# Designing a minibinder against a halobacterial output domain

A lone tryptophan sits on a strand of the target, a halobacterial output domain-containing protein from Halopelagius. Nearby lie an acidic loop and a nonpolar patch, and together they form the site for a 71-residue minibinder. All structures and binding outcomes here are computed predictions, not measurements.

Target sequence: MESNESPHNRYEVGDEEATVAVVTAVAQEEGRDPLDLPPLYGTIDPDVLEAVARSEVGDEYWVAFSYCGYRVEVKSTGTVTVTP

Starting binder: MKKITFKFKDDEVELFISDEDKEVLGIIGGDDIRAEADRDEDGNYEIIIFKRNEEDPDEYDPSFTFYLKKN

Computed backbone of the complex, before any changes:
Amino acid sequence: MESNESPHNRYEVGDEEATVAVVTAVAQEEGRDPLDLPPLYGTIDPDVLEAVARSEVGDEYWVAFSYCGYRVEVKSTGTVTVTP
Amino acid sequence: MKKITFKFKDDEVELFISDEDKEVLGIIGGDDIRAEADRDEDGNYEIIIFKRNEEDPDEYDPSFTFYLKKN
Repeated sequence: MESNESPHNRYEVGDEEATVAVVTAVAQEEGRDPLDLPPLYGTIDPDVLEAVARSEVGDEYWVAFSYCGYRVEVKSTGTVTVTP
Repeated sequence: MKKITFKFKDDEVELFISDEDKEVLGIIGGDDIRAEADRDEDGNYEIIIFKRNEEDPDEYDPSFTFYLKKN
């Protein structure tokens, strides 16, 4: 049984802002420049997104929304999942 | 009891959630932002946040969904 690198659809909010992490993750999935994507503000309030991503209560809650045709999930663990 | 607040413009919606069984005890919505709560097929709460439509103030559009894991 072999372990490969992390799944392509999973990203992390590290030291960066949650908004930046989401835009960067979607840009990578599309193969585009993050600066060419529409502003995330029109889709979800950055303060909501940041509040969820900064929680340290495990995987107790998350938010989901559509951005650039992808379903994006941001968990309280800081995990960002991008699904076509 | 937990209280979760989502804001939009000068308005807000407040969700009141039981700590013990993660039940939504109440929702206090505003004029421009509202929420509906239900459990999904896995038993997690699915809380859909709605914002008032700018072209039709009697209509509300879904914005994002907040999930609370079943305990």

At the start, the binder's sixth strand pairs with the target through backbone hydrogen bonds from Thr65, Tyr67 and Lys69 to target Ala64, Trp62 and Glu60. Each trial mutates the baseline, the best binder so far, and is compared with it.

## Trial 1: Ile17Val + Tyr45Ser + Ser63Tyr + Leu68Val

Problem: Would these mutations disrupt binding to the target?

Solution: No, they are predicted to enhance it, and the variant becomes the baseline. On the sixth strand, Ser63 only grazes the target, whereas the larger Tyr63 packs against target Ile44 and hydrogen-bonds to the backbone of Asp45. Binder Asn44 also gains contact with target Trp62. Positions 17 and 45 make no steady contact, and 68 stays marginal. The tyrosine is a plausible contributor, but its effect is not isolated.

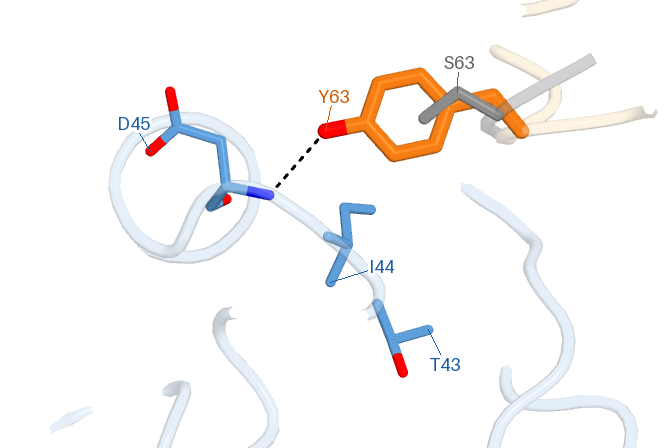
Ser63Tyr beside target Thr43, Ile44 and Asp45, with the old side chain gray, the new one orange and target residues blue. In every panel, a dashed line is a polar contact in that particular model; only those that persist from model to model count as bonds in the text.

## Trial 2: Phe66Thr

Problem: Is this variant affinity-enhancing, affinity-reducing or neutral?

Solution: Strongly affinity-reducing in the model, which finds no reliable pose. Phe66, on the pairing strand, rests against target Tyr61 and Val63. Threonine suits strands but is probably too small and polar to replace that ring.

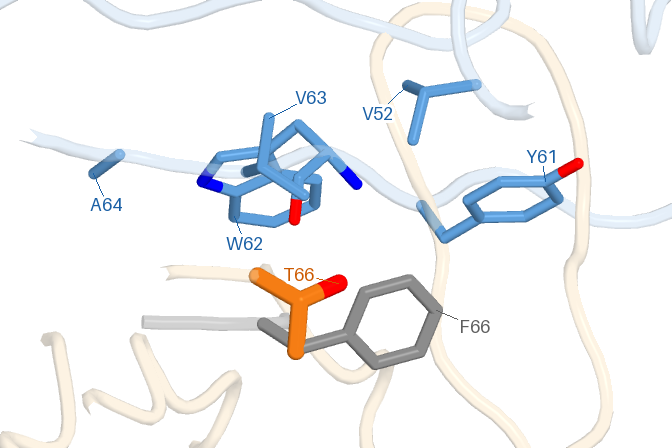
Phe66Thr laid onto the baseline pose, near target Val52, Tyr61 and Val63.

## Trial 3: Lys69Thr

Problem: Is the effect on affinity positive, negative or null?

Solution: Negative, with a large predicted drop. In the loop after the pairing strand, Thr69 keeps the backbone hydrogen bond to target Glu60, adds another and touches Trp62, but loses lysine's salt bridge to Glu60. Positive charge seems to matter more here than the added contacts.

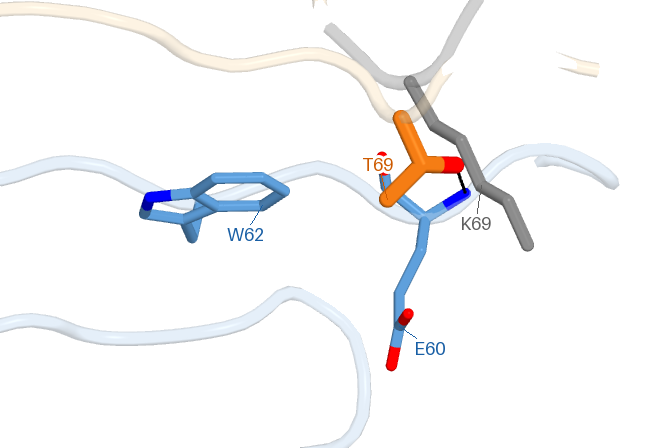
Lys69Thr beside target Glu60 and Trp62.

## Trial 4: Lys51His + Phe66Pro + Tyr67Phe + Lys69Arg

Problem: Would this set disrupt binding?

Solution: Yes, severely in the prediction, leaving no credible complex. Proline removes the ring at 66 and fits strands poorly, while Phe67 lacks the hydroxyl with which tyrosine can bond to target Arg71. Arg69 keeps its charge, and Lys51 only brushes target Gly42. Proline is the likeliest culprit, though the effects cannot be separated.

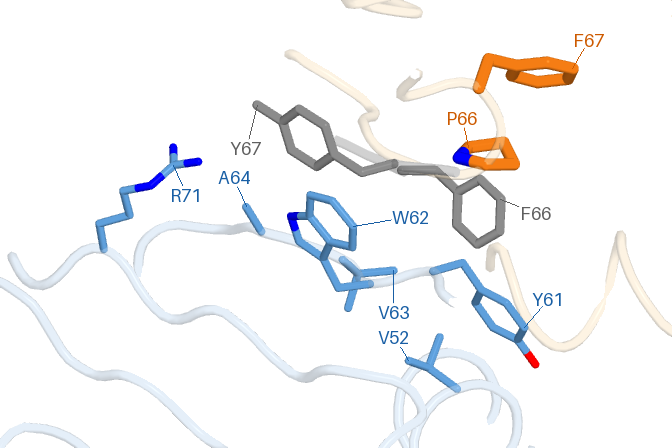
Tyr67Phe + Phe66Pro laid onto the baseline pose, near target Tyr61, Trp62, Val63 and Arg71.

## Trial 5: Tyr63His + Thr65Arg + Phe66Thr + Val68Ile

Problem: How would you classify this variant's effect on affinity?

Solution: Sharply affinity-reducing, as modelled, with no dependable pose. All four mutations lie on the pairing strand, where Tyr63 meets target Ile44 and Thr65 pairs with Ala64. Phe66Thr is highly damaging alone, so we learn little about the others.

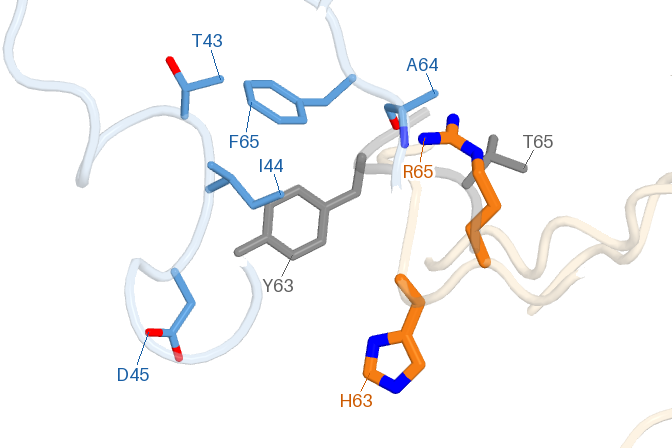
Tyr63His + Thr65Arg laid onto the baseline pose, near target Ile44, Asp45 and Ala64.

## Trial 6: Phe64Asp

Problem: Is the effect positive, negative or null?

Solution: Strongly negative in the prediction, with no convincing placement. Phe64, on the pairing strand, covers target Ile44, Val48 and Val63. Aspartate removes that nonpolar bulk and would bring a charge into a greasy patch, both probably costly.

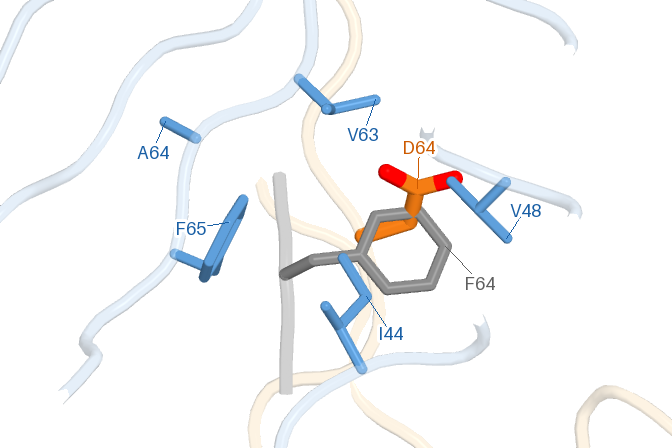
Phe64Asp laid onto the baseline pose, near target Ile44, Val48 and Val63.

## Trial 7: Ile27Val

Problem: Would this mutation disrupt binding?

Solution: No, predicted binding looks undisturbed, and the baseline stays. Neither side chain at this third-strand position makes steady target contact. Elsewhere, binder Lys2, Val17 and Asp19 reach target Tyr61 while Phe66 loses Val63, with little net effect.

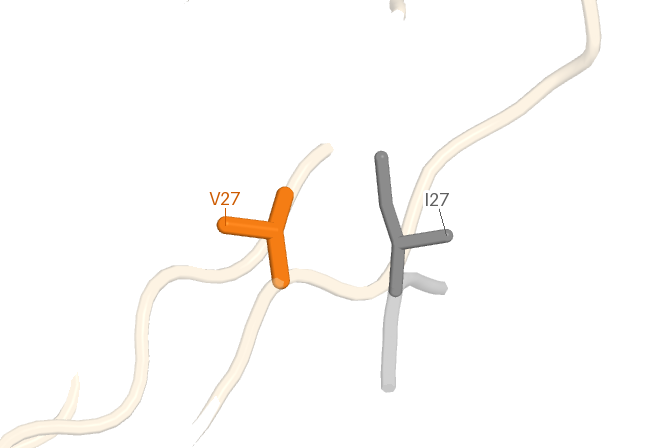
Ile27Val with the old binder laid onto the new pose and no target residue close enough to draw.

## Trial 8: Phe6Ile + Tyr63Met + Thr65Ser + Tyr67Trp

Problem: Is this variant affinity-enhancing, affinity-reducing or neutral?

Solution: Heavily affinity-reducing by prediction, and the pose is uncertain. Met63 and Trp67 lack the hydroxyls of the tyrosines that bond to target Asp45 and Arg71, and serine favors strands less than threonine. First-strand Phe6 only skims target Val48. No single mutation can be blamed.

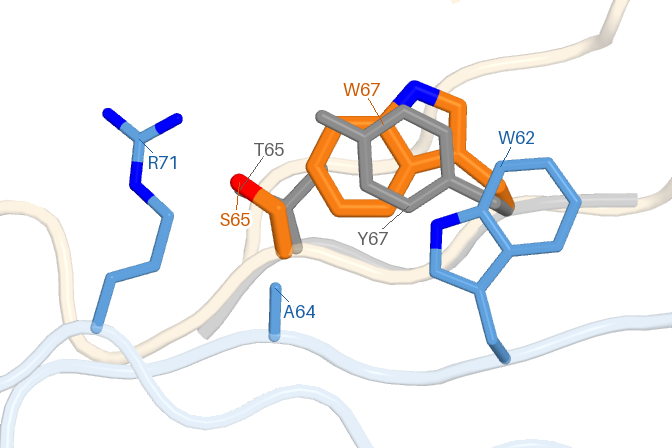
Tyr67Trp + Thr65Ser near target Trp62, Ala64 and Arg71.

## Trial 9: Asn44Ser

Problem: Is the effect on affinity positive, negative or null?

Solution: Negative, and the computed loss is large. Asn44, on the fifth strand, packs against target Trp62, which the shorter serine apparently cannot reach. Binder Phe66 also loses target Tyr61, suggesting that the disturbance spreads.

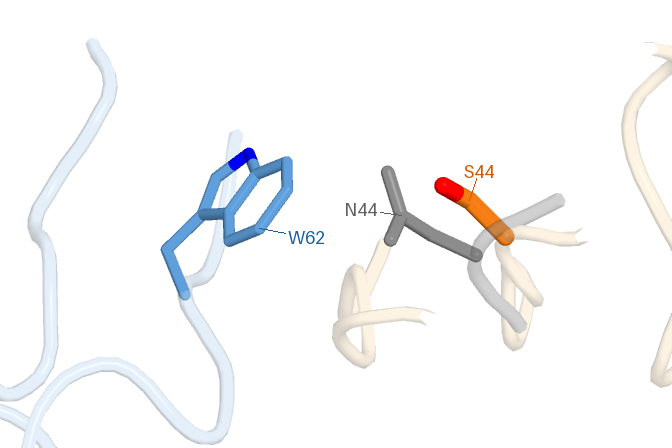
Asn44Ser beside target Trp62.

## Trial 10: Tyr67Ile

Problem: Would this mutation disrupt binding?

Solution: Yes, predicted binding weakens. Ile67 keeps the backbone pairing with target Trp62 and packs against it, Val63 and Ala64. However, the hydrogen bond to target Arg71 disappears, as does binder Asn44's contact with Trp62. Nonpolar packing alone seems an incomplete substitute for tyrosine.

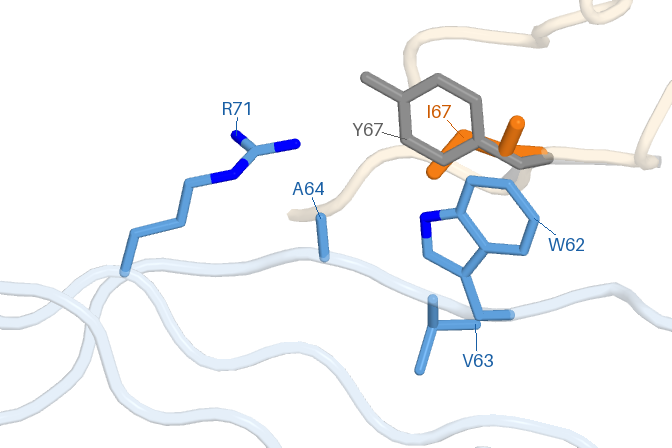
Tyr67Ile near target Trp62, Val63, Ala64 and Arg71.

## Trial 11: Asn44Leu + Phe66Leu + Tyr67Arg + Lys69Pro

Problem: How would you classify this variant's effect on affinity?

Solution: Greatly affinity-reducing in the model, without a trustworthy pose. The leucines alter residues that pack against target Trp62 and Tyr61, Arg67 puts positive charge near target Arg71, and Pro69 has neither lysine's charge nor a backbone NH. Any of these could contribute.

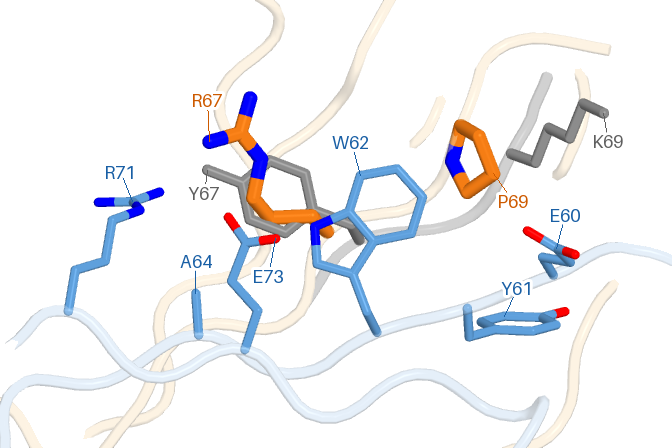
Tyr67Arg + Lys69Pro near target Glu60, Trp62 and Arg71.

## Trial 12: Phe64Thr

Problem: Is the effect positive, negative or null?

Solution: Steeply negative, as computed, with no settled pose. Threonine is uncharged, yet fails as aspartate does. Losing the large nonpolar ring over target Ile44, Val48 and Val63 is the likely common cause.

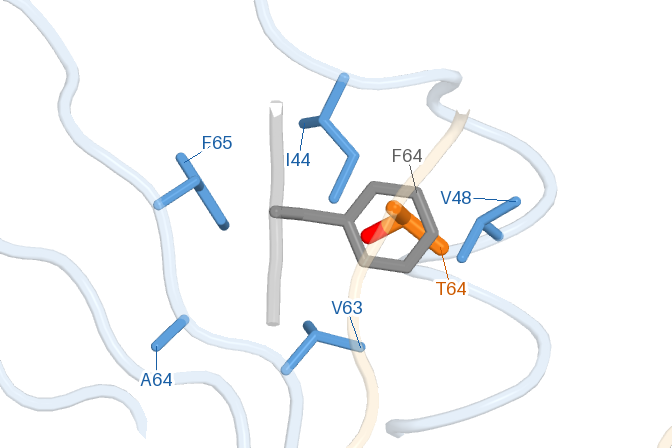
Phe64Thr near target Ile44, Val48 and Val63.

## Trial 13: Val68Ile

Problem: Would this mutation disrupt binding?

Solution: No, modelled binding is about the same, so Val68 stays. Both residues only graze target Glu60 and Tyr61 from the pairing strand, so the extra carbon presumably has little to press against.

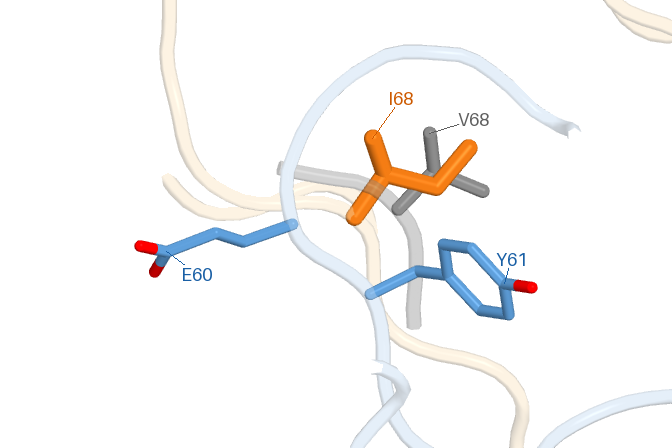
Val68Ile beside target Glu60 and Tyr61.

## Trial 14: Glu46Lys + Ile47Val + Tyr63Leu + Val68Leu

Problem: Is this variant affinity-enhancing, affinity-reducing or neutral?

Solution: Neutral in the prediction, and the baseline stays. Fifth-strand positions 46 and 47 make no steady contact, and 68 remains peripheral. Leu63 gives up target Ile44 and Asp45, and Phe66 loses Val63. Meanwhile, binder Lys2 and Lys22 form salt bridges with target Asp59, and Phe8 meets Val48. These gains may offset the losses.

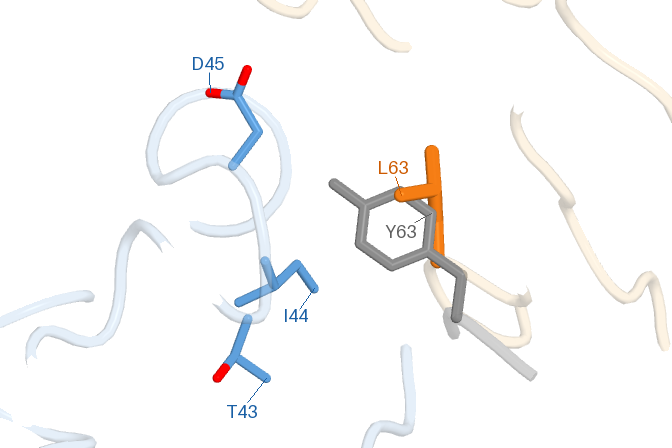
Tyr63Leu beside target Thr43, Ile44 and Asp45.

## Trial 15: Phe8Ile

Problem: Is the effect on affinity positive, negative or null?

Solution: Positive by prediction, and this variant becomes the baseline. On the first strand, Phe8 makes no steady contact, but Ile8 packs against target Val48. Binder Lys2 and Lys22 also gain salt bridges to target Asp59. The compact, branched side chain may let the binder seat better.

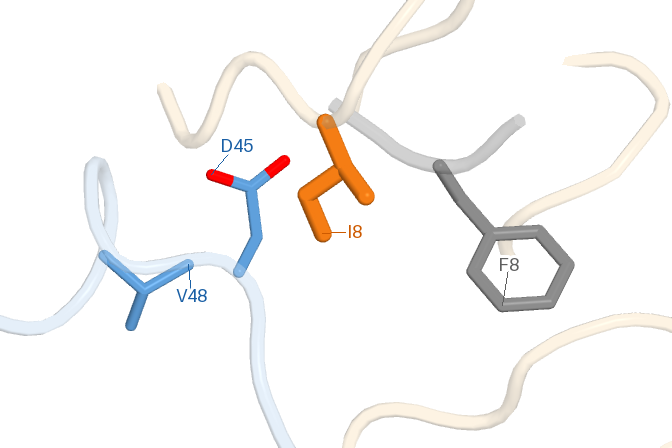
Phe8Ile near target Asp45 and Val48.

## Trial 16: Lys22Arg

Problem: Would this mutation disrupt binding?

Solution: Yes, binding is predicted to weaken. In this binder loop, arginine keeps the salt bridge to target Asp59 but loses lysine's packing against it. Shape therefore seems to count alongside charge.

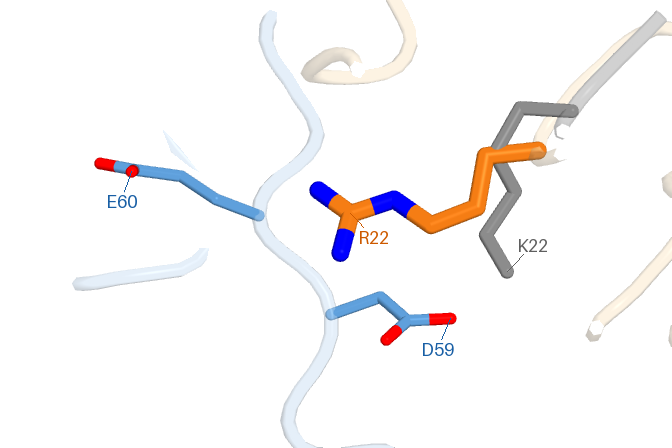
Lys22Arg beside target Asp59 and Glu60.

## Trial 17: Lys51Arg

Problem: How would you classify this variant's effect on affinity?

Solution: Affinity-reducing in the model. Neither side chain at this fifth-strand position steadily touches the target. Binder Lys22 stops packing against target Asp59, but the contacts do not explain why.

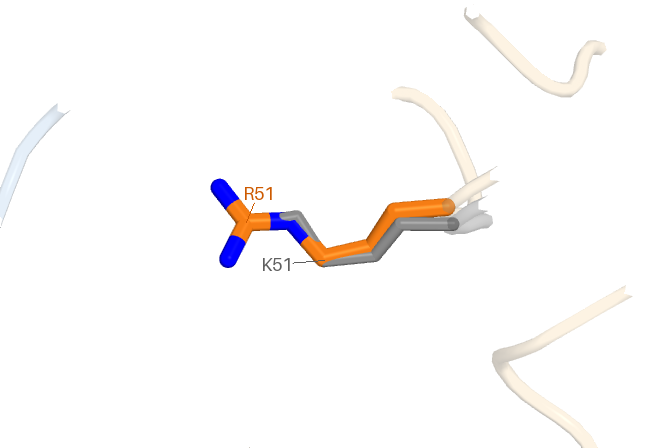
Lys51Arg, with no target residue close enough to draw.

## Trial 18: Lys2Gln + Lys9Glu + Tyr63His + Phe64Pro

Problem: Is the effect positive, negative or null?

Solution: Strongly negative as predicted, with no reliable complex. Gln2 cannot keep the salt bridge to target Asp59, Glu9 puts an acid near target Asp45, and His63 replaces the tyrosine on target Ile44. Pro64 removes a ring whose loss is damaging in both single mutants, which may be explanation enough.

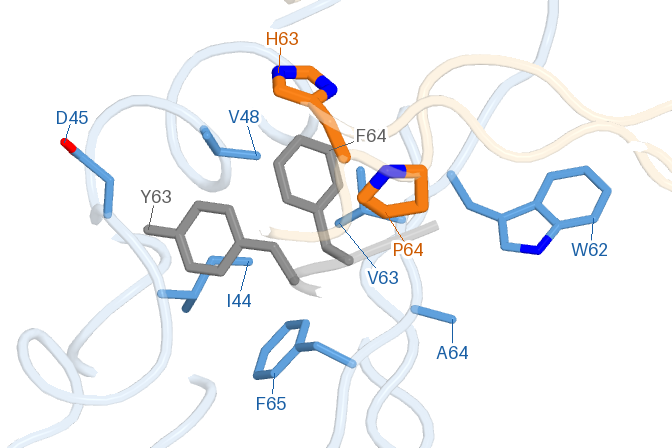
Phe64Pro + Tyr63His laid onto the baseline pose, near target Ile44, Asp45, Val48 and Val63.

## The final design

The best binder carries Phe8Ile + Ile17Val + Tyr45Ser + Ser63Tyr + Leu68Val. It is predicted to bind far better than the starting design, with a confidently modelled interface.

Final binder: MKKITFKIKDDEVELFVSDEDKEVLGIIGGDDIRAEADRDEDGNSEIIIFKRNEEDPDEYDPYFTFYVKKN

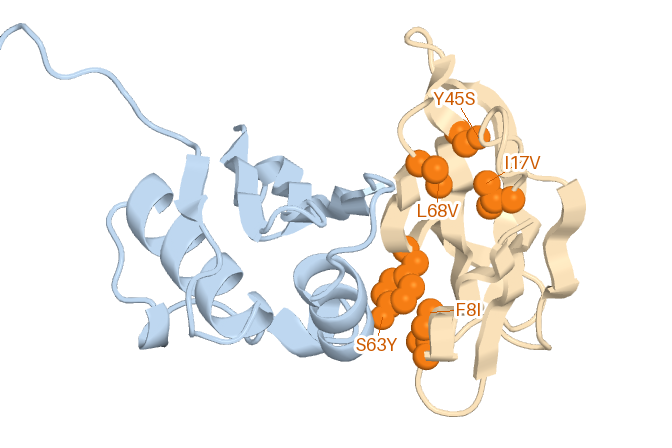
The final complex, with the target pale blue, the binder pale orange and side chains that differ from the start as orange spheres.

## What this target wants

The predictions favor a binder strand paired with the target's backbone, carrying large nonpolar rings: Phe64 on target Ile44, Val48 and Val63, and Phe66 on Tyr61 and Val63. Binder Phe6 and the compact Ile8 add packing on target Val48. Around target Trp62, they favor Asn44 and Tyr67, the latter also bonding to Arg71. Binder Tyr63 reaches target Ile44 and Asp45, although leucine is tolerated in one combination.

At the acidic loop, the models favor lysines: binder Lys2 and Lys22 for target Asp59, and Lys69 beside Glu60, though that last salt bridge is absent from the final model. Positions 27 and 68 accept the conservative swaps tried. The predictions argue against small or polar residues at 64 and 66, shortening Asn44, removing Lys69's charge, substituting arginine at 22 or 51 and, less certainly, placing proline in or beside the pairing strand.